The target is a DUF2750 domain-containing protein from Streptomycetaceae, possibly a single domain of it. Its site is a set of strands edged by loops, and the binder is a 69-residue minibinder.

Target sequence: MGSSFYVHADSRDGGPAWAFTRAELAAALTAHWPGASVADSVEGWAEILVEVEPGQWAELSYNLRGRAFSFEDREPWSAPLTVLHTVLRDLAPDVPVVWWPDFDAVLEPFDLAADLSAVLDAFGA

Starting binder: SKIFYTLEELLEYIKEELPNLTEEEREEIRKEIEAFLKSHSGSGVLFIDVNGKLLIIIINENGYYIYIF

Predicted starting complex, target first:
């Protein structure tokens, strides 16, 4: 209860990693949502805040060293997933992606090629 | 994913999977995990870069999980 989800490039067995920079991430976010903010914090995290629709906010964190996104296990789950589906298709469409919840740590595919609705179903949203 | 119930079990797995690590490097990994546990109420996700590998260590109430990328 009260957990987080993590999203990372699937680099197991020497697979490709994400090559985009923090600046490229911020540019992709603001290209889709002009009011998006990306703010550095301590410990190598950047905090991402995006209003995906009026009144519907996505809050995510991005770890610069680990190149991993996280967001809290709380509604609306569709908001952070909308952001990730959108920007990762722009920035790294051909890099396989996995996600996991912090409570069981089982890697599951994040299918960027699928429609957003299928991604939401996979997360159980 | 394989769960480890103690830090020592996790560190032994790291030694087996990354046999080229020096004892000093393994001790630095231990120190980083211990510091993380103190500052994060004993749970969370820790990223450690070592020998060109990324260790993703997931810590929750059940124990330790690890992925090596």
């Amino acid at each position: 209860m009260g957990s987080s989800f993590y999203v990372h490039a699937d680099s197991r067995d020497g697979g490709p990693a994400w090559a985009f920079t923090r600046a490229e991430l911020a540019a992709a976010l603001t290209a889709h949502w002009p009011g998006a903010s990306v703010a550095d914090s301590v410990e190598g995290w950047a905090e991402i805040l995006v209003e995906v629709e009026p009144g519907q906010w996505a809050e995510l964190s991005y770890n610069l060293r680990g190149r991993a996104f996280s967001f809290e296990d709380r509604e609306p789950w569709s908001a952070p997933l909308t952001v990730l589906h959108t920007v990762l298709r722009d920035l790294a469409p051909d890099v396989p992606v996995v996600w996991w919840p912090d409570f069981d740590a089982v890697l599951e595919p994040f299918d960027l090629a699928a429609d957003l609705s299928a991604v939401l179903d996979a997360f159980g949203a | 994913s394989k769960i480890f119930y103690t830090l020592e079990e996790l560190l032994e797995y790291i030694k087996e999977e990354l046999p080229n690590l020096t004892e000093e490097e393994r001790e630095e990994i231990r120190k980083e995990i211990e510091a993380f546990l103190k500052s994060h109420s004993g749970s969370g996700v820790l990223f450690i870069d070592v020998n060109g590998k990324l260790l993703i260590i997931i810590i929750n109430e059940n124990g330790y999980y690890i992925y090596i990328f």

The target's strands present Tyr6, His8, Trp45 and Trp100, while its loops supply Arg12, Arg65 and an acidic stretch from Asp102 to Leu107. Nothing here is measured: all structures and effects on binding are computed. Every swap is in the binder.

The first mutant is N60D. Binder Asn60, on strand 2, hydrogen-bonds to the backbone of target Asp102 and Phe103. Predicted binding is reduced relative to the start. The mutant cannot be placed reliably, but a carboxylate would plausibly be repelled by this acidic loop.

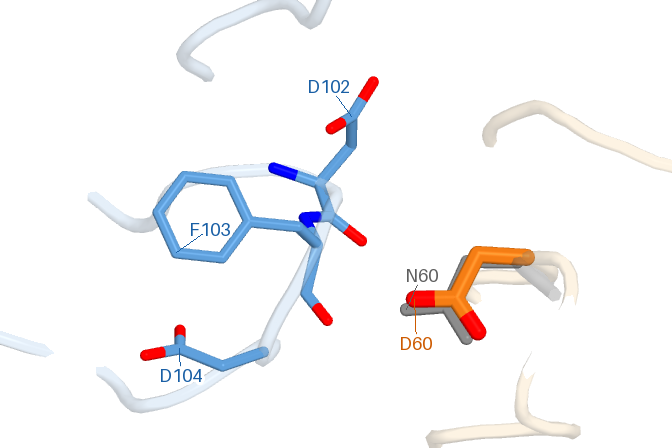
N60D overlaid on the earlier pose, with the old side chain gray, the new one orange, and target Asp102, Phe103 and Asp104 blue. In every panel, a dashed line is a polar contact in that particular model; some don't hold up in repeat predictions, and the text doesn't count them.

F47N replaces a strand 1 ring that rests against target Trp45, Asn63, Gly66 and Ala68, at a position with a backbone hydrogen bond to Arg65. It scores far below the start. No dependable pose emerges, probably because a small polar amide cannot cover the surface the ring buries.

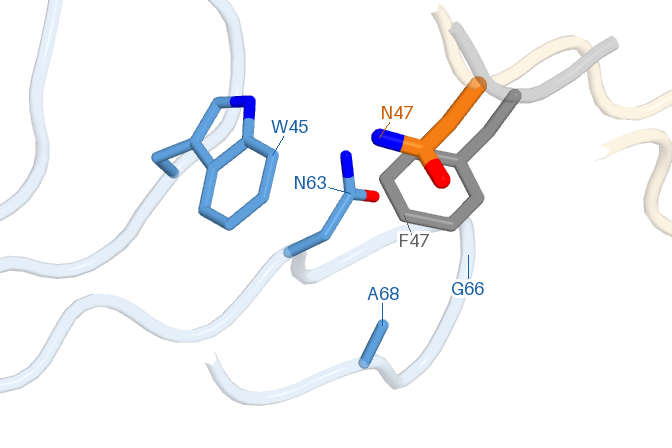
F47N beside target Trp45, Asn63, Gly66 and Ala68.

In V45Q+I58T+N60F, the outgoing valine touches target Tyr6, the isoleucine Trp100 and Ala105, and the asparagine the acidic loop's backbone. The set is predicted to destabilize the complex greatly, and the pose is uncertain. Lost nonpolar packing and lost hydrogen bonds could both contribute.

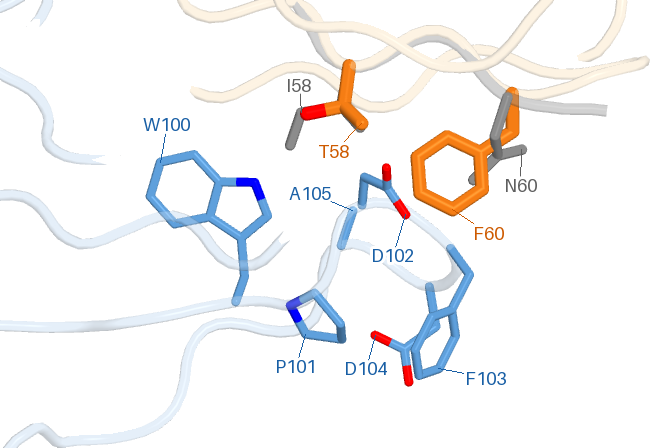
N60F and I58T overlaid on the earlier pose, near target Trp100 through Ala105.

Y67N alters a strand 3 tyrosine that hydrogen-bonds to the backbone of target Ala105 and leans on Leu107. Predicted binding is greatly improved, making this the best design so far. Asparagine keeps both contacts while its neighbors rearrange. Binder Tyr65 gains a hydrogen bond to the target's Phe103 backbone as Asn60 loses its own. Binder Ile58 moves from target Trp100 and Ala105 to Tyr6, and binder Ser1 reaches target Val106. The smaller side chain may let the sheet settle better against the loop.

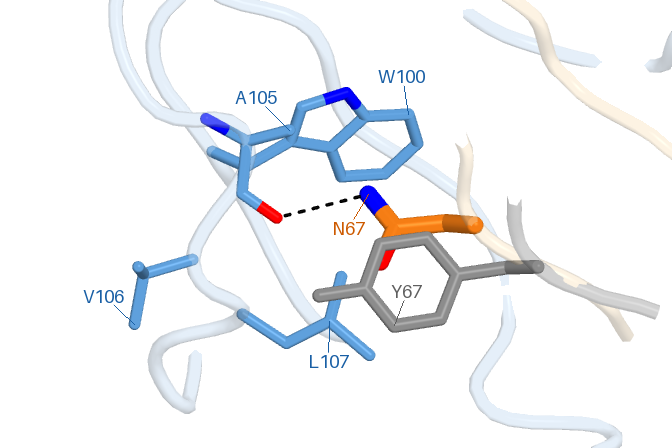
Y67N with target Trp100, Ala105, Val106 and Leu107.

With Y67N carried forward, the next mutant is E32W+L54S+F69N. Binder Glu32 forms a salt bridge with target Arg65, Leu54 meets target Gly66, and Phe69 lies among target His8, Arg12, Val98, Trp100 and Leu107. It scores far below the best design so far and has no trustworthy pose. Removing a charge pair and nonpolar packing together leaves the cause unresolved.

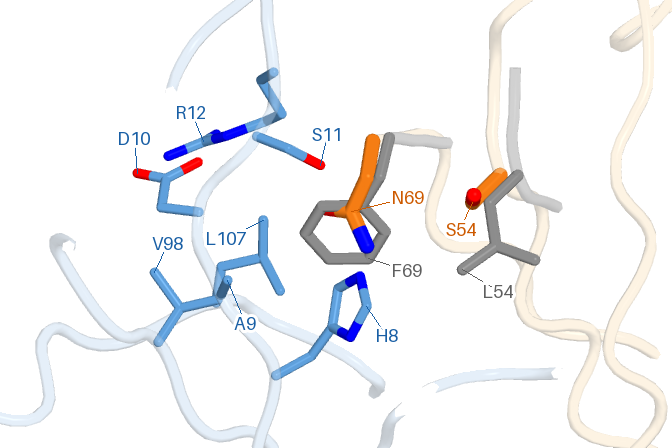
F69N and L54S overlaid on the earlier pose, with target His8, Arg12, Val98 and Leu107.

L54I+I58T+E61P changes the leucine on target Gly66, the isoleucine on target Tyr6 and Asp102, and a loop glutamate with no lasting contact. Predicted binding is sharply reduced. Binder Ile54 only grazes Gly66, and Thr58 keeps Asp102 but loses Tyr6. Thinner packing is a likely cause, though proline may also strain the binder's loop.

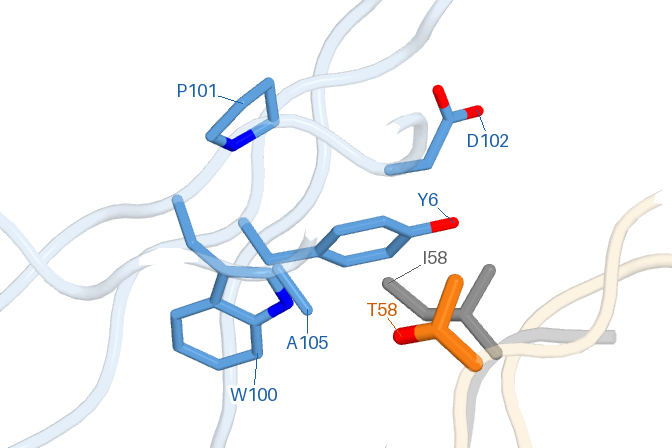
I58T near target Tyr6, Trp100 and Asp102.

N67H replaces the asparagine that engages target Ala105 and Leu107. The swap is predicted to destabilize the complex. Histidine touches both, plus target Trp100, but lacks the backbone hydrogen bond, and binder Tyr65 loses its bond to target Phe103. As with tyrosine, a ring here seems to disturb the neighboring fit.

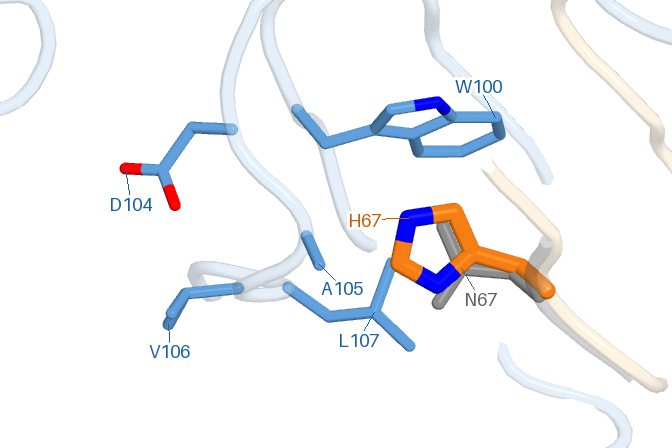
N67H against target Trp100, Ala105 and Leu107.

Binder Ile56 sits against target His8 and Trp100, and the next swap is I56M. It scores below the best design so far. Methionine additionally reaches target Tyr6, but binder Tyr65 loses its hydrogen bond to target Phe103 and its packing with Ala105. The longer chain may shift the sheet at the loop's expense.

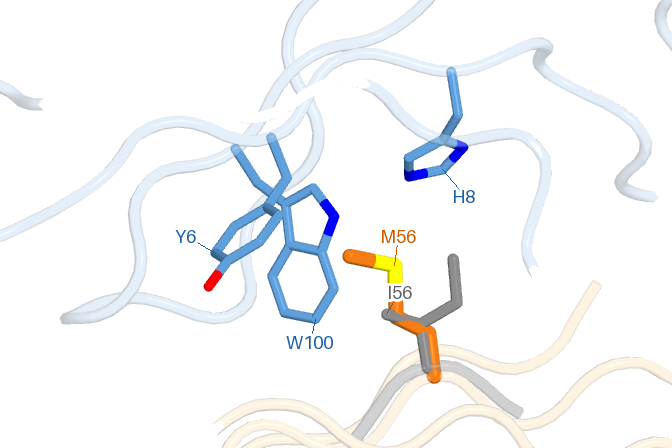
I56M among target Tyr6, His8 and Trp100.

D49G swaps a strand 1 aspartate that is salt-bridged to target Arg65. The result is a large reduction in predicted binding. Glycine hardly reaches the arginine, and binder Asn60 loses its bond to target Asp102. The missing charge probably matters, and glycine may also loosen the strand.

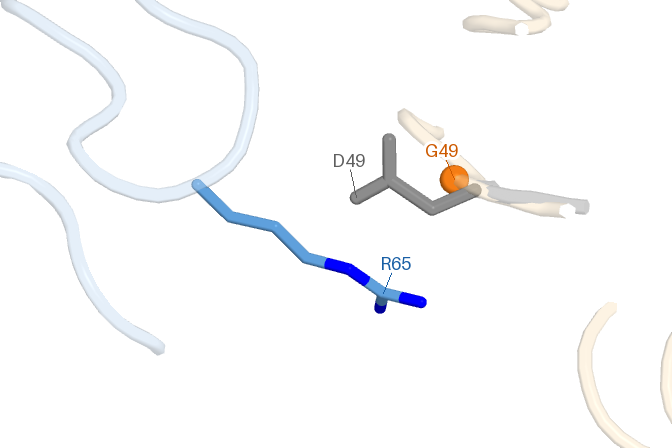
D49G opposite target Arg65.

F47Q+I58H+Y65K spans the binder's three strands, replacing the ring by target Trp45, the isoleucine by target Tyr6 and Asp102, and the tyrosine along target Phe103 to Ala105. It is predicted to destabilize the complex severely. Its placement is unreliable, and the result is consistent with F47N, though no swap is isolated here.

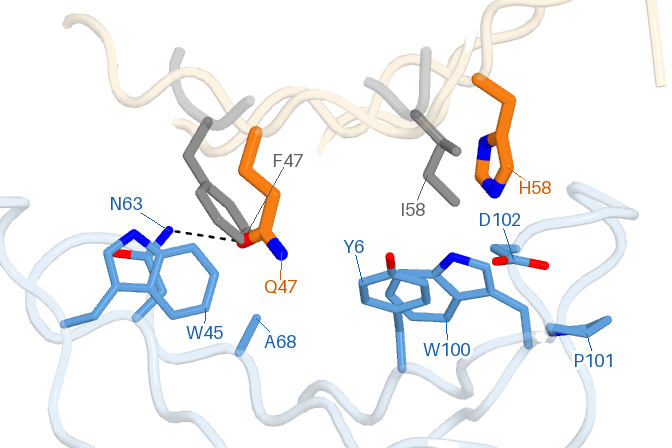
F47Q and I58H with target Tyr6, Trp45, Asn63 and Trp100.

V45M lengthens a strand 1 side chain that touches target Tyr6 and Trp45. Predicted binding is reduced. Methionine retains both rings, and binder Ser1 trades target Val106 for a hydrogen bond to Ala105, but binder Tyr65 loses its bond to target Phe103. Extra bulk may nudge the binder out of position.

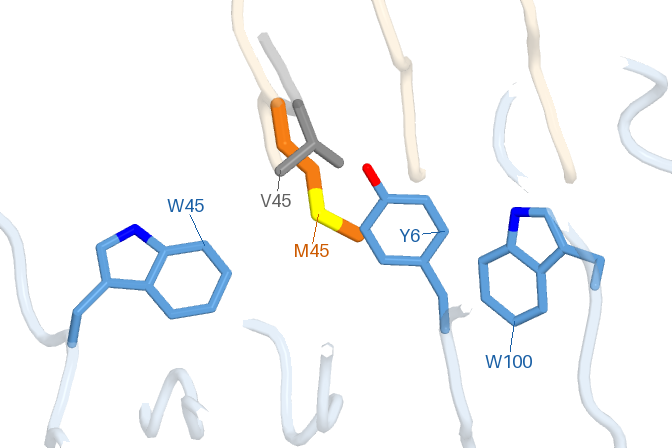
V45M beside target Tyr6, Trp45 and Trp100.

In I48V+D49S+I58R, binder Ile48 starts out just brushing target Arg65, Asp49 pairs with that arginine, and Ile58 meets target Tyr6 and Asp102. The mutant scores far below the best design so far. Without a credible pose, the lost salt bridge and the bulky charge at 58 are only suspects.

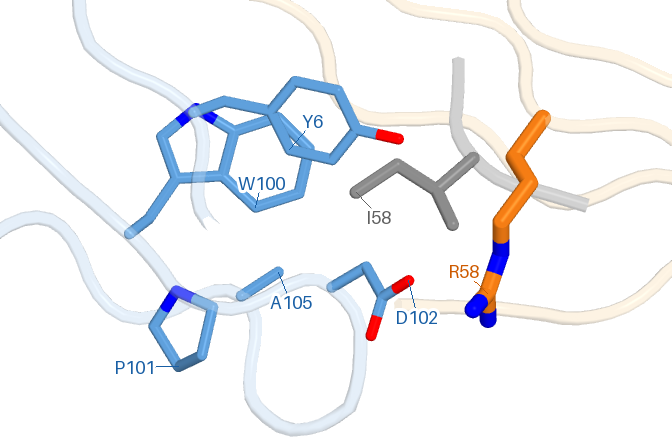
I58R near target Tyr6, Trp100 and Asp102.

I68M changes a strand 3 residue in marginal contact with target Arg12. Predicted binding is essentially unchanged, and the swap is not kept. Methionine is just as peripheral, which likely explains the indifference.

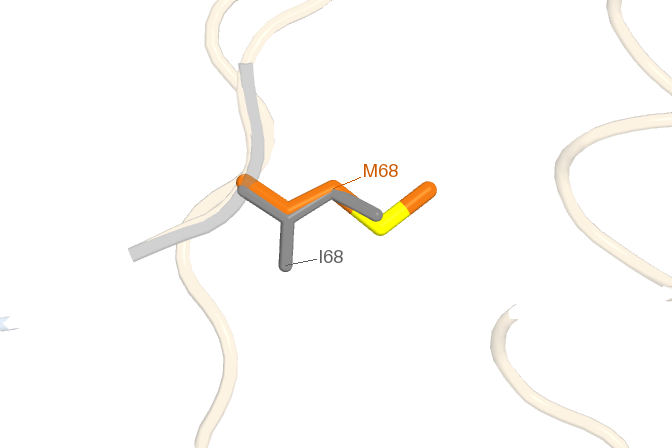
I68M, with no target residue close enough to draw.

N60Y replaces the amide bonded to the backbone of target Asp102. A large destabilization of the complex is predicted, with no well-defined pose. A bulky ring probably fits poorly against this turn of the target's loop.

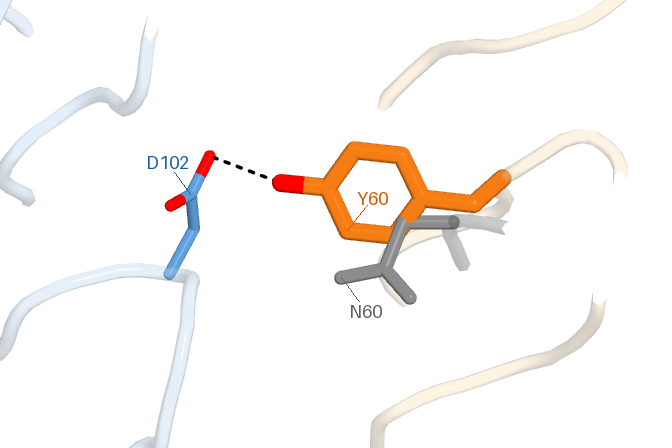
N60Y next to target Asp102.

L54Y+I58L+F69L reshapes the side chains on target Gly66, on Tyr6 and Asp102, and in the patch around His8 and Trp100, respectively. Predicted binding is greatly reduced, and the binder's position is unsettled. All three remain largely hydrophobic, suggesting that shape matters at one or more of these positions.

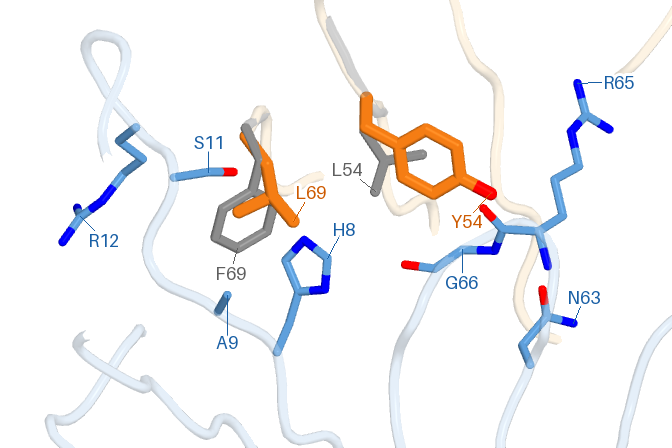
F69L and L54Y overlaid on the earlier pose, with target His8, Arg12, Arg65 and Gly66.

L54V+N60K+Y64F replaces the leucine on target Gly66, the asparagine bonded to target Asp102, and a tyrosine with no persistent contact. It scores above the Y67N design, and all three swaps are carried forward. Binder Val54 still meets Gly66, and Phe64 stays off the interface. Lys60 keeps the backbone hydrogen bond and adds packing and a salt bridge with Asp102. Binder Ser1 leaves target Val106 for a backbone bond with Asp104, and binder Phe69 gains target Asp10. Charge complementarity is the likeliest reason, although the lysine is never tested alone.

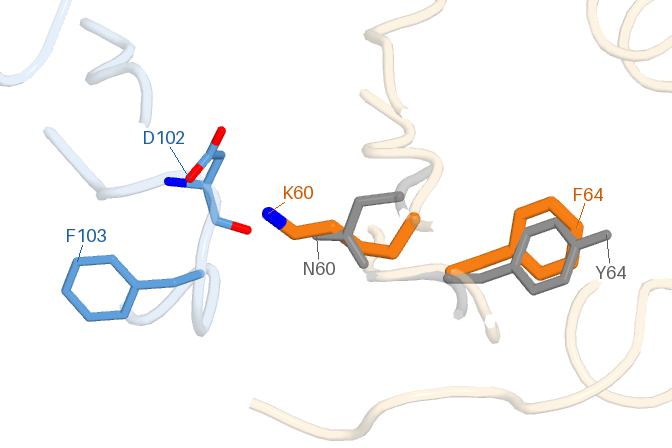
N60K and Y64F with target Asp102 and Phe103.

V45M is tried on this new background, where the valine still touches target Tyr6 and Trp45. This time predicted binding is strongly reduced. Methionine keeps only Tyr6, which binder Ile58 loses, and binder Phe69 leaves target Asp10. Both tests suggest that a compact residue suits this spot.

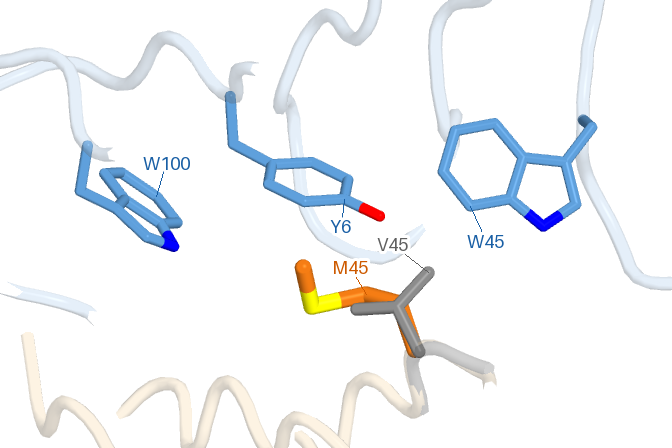
V45M among target Tyr6, Trp45 and Trp100.

I58T, now alone, changes the isoleucine lying against target Tyr6 and Asp102. It scores below the best design so far. Threonine holds Asp102 but not Tyr6, and binder Ser1 loses its bond to target Asp104. The shorter, more polar side chain apparently cannot cover the aromatic ring.

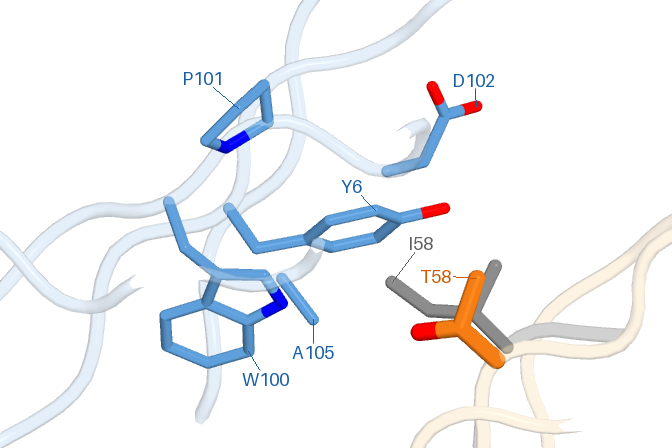
I58T beside target Tyr6, Trp100 and Asp102.

I58T+K60N+Y65R combines that swap with changes to the lysine paired with target Asp102 and the tyrosine along target Phe103 to Ala105. It is predicted to destabilize the complex greatly. Binder Thr58 again misses target Tyr6 and Asn60 makes no stable contact, while the new arginine preserves the tyrosine's contacts. The drop exceeds that of I58T alone, plausibly through the lost salt bridge, though Y65R may contribute.

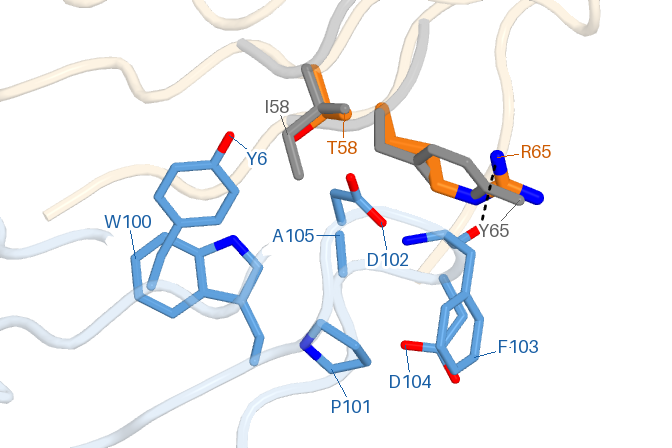
Y65R and I58T with target Tyr6 and Trp100 through Ala105.

The best design overall is L54V+N60K+Y64F+Y67N, which scores far above the start and has a confidently modelled interface.

Final binder: SKIFYTLEELLEYIKEELPNLTEEEREEIRKEIEAFLKSHSGSGVLFIDVNGKVLIIIIKENGFYINIF

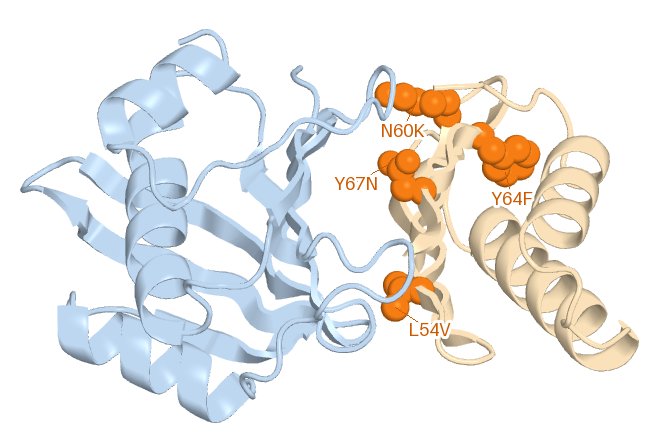
The final complex, with the target pale blue, the binder pale orange and the changed side chains as orange spheres.

The predictions favor a binder sheet with closely fitted hydrophobic side chains over the target's aromatic strands. That means branched Val45, Ile56 and Ile58, and a Phe47 ring by target Trp45. Binder Val54 and Phe69 extend this surface, though they are only varied alongside other swaps. At the edges, complementary charge appears useful: binder Asp49, and perhaps Glu32, for target Arg65, and probably Lys60 for target Asp102. A small Asn67, with Tyr65 beside it, supplies hydrogen bonds to the acidic loop's backbone. In the binder, the predictions disfavor methionine at 45 or 56, polar replacements at 47 or 58, glycine at 49, an acid or aromatic ring at 60, and tyrosine or histidine at 67.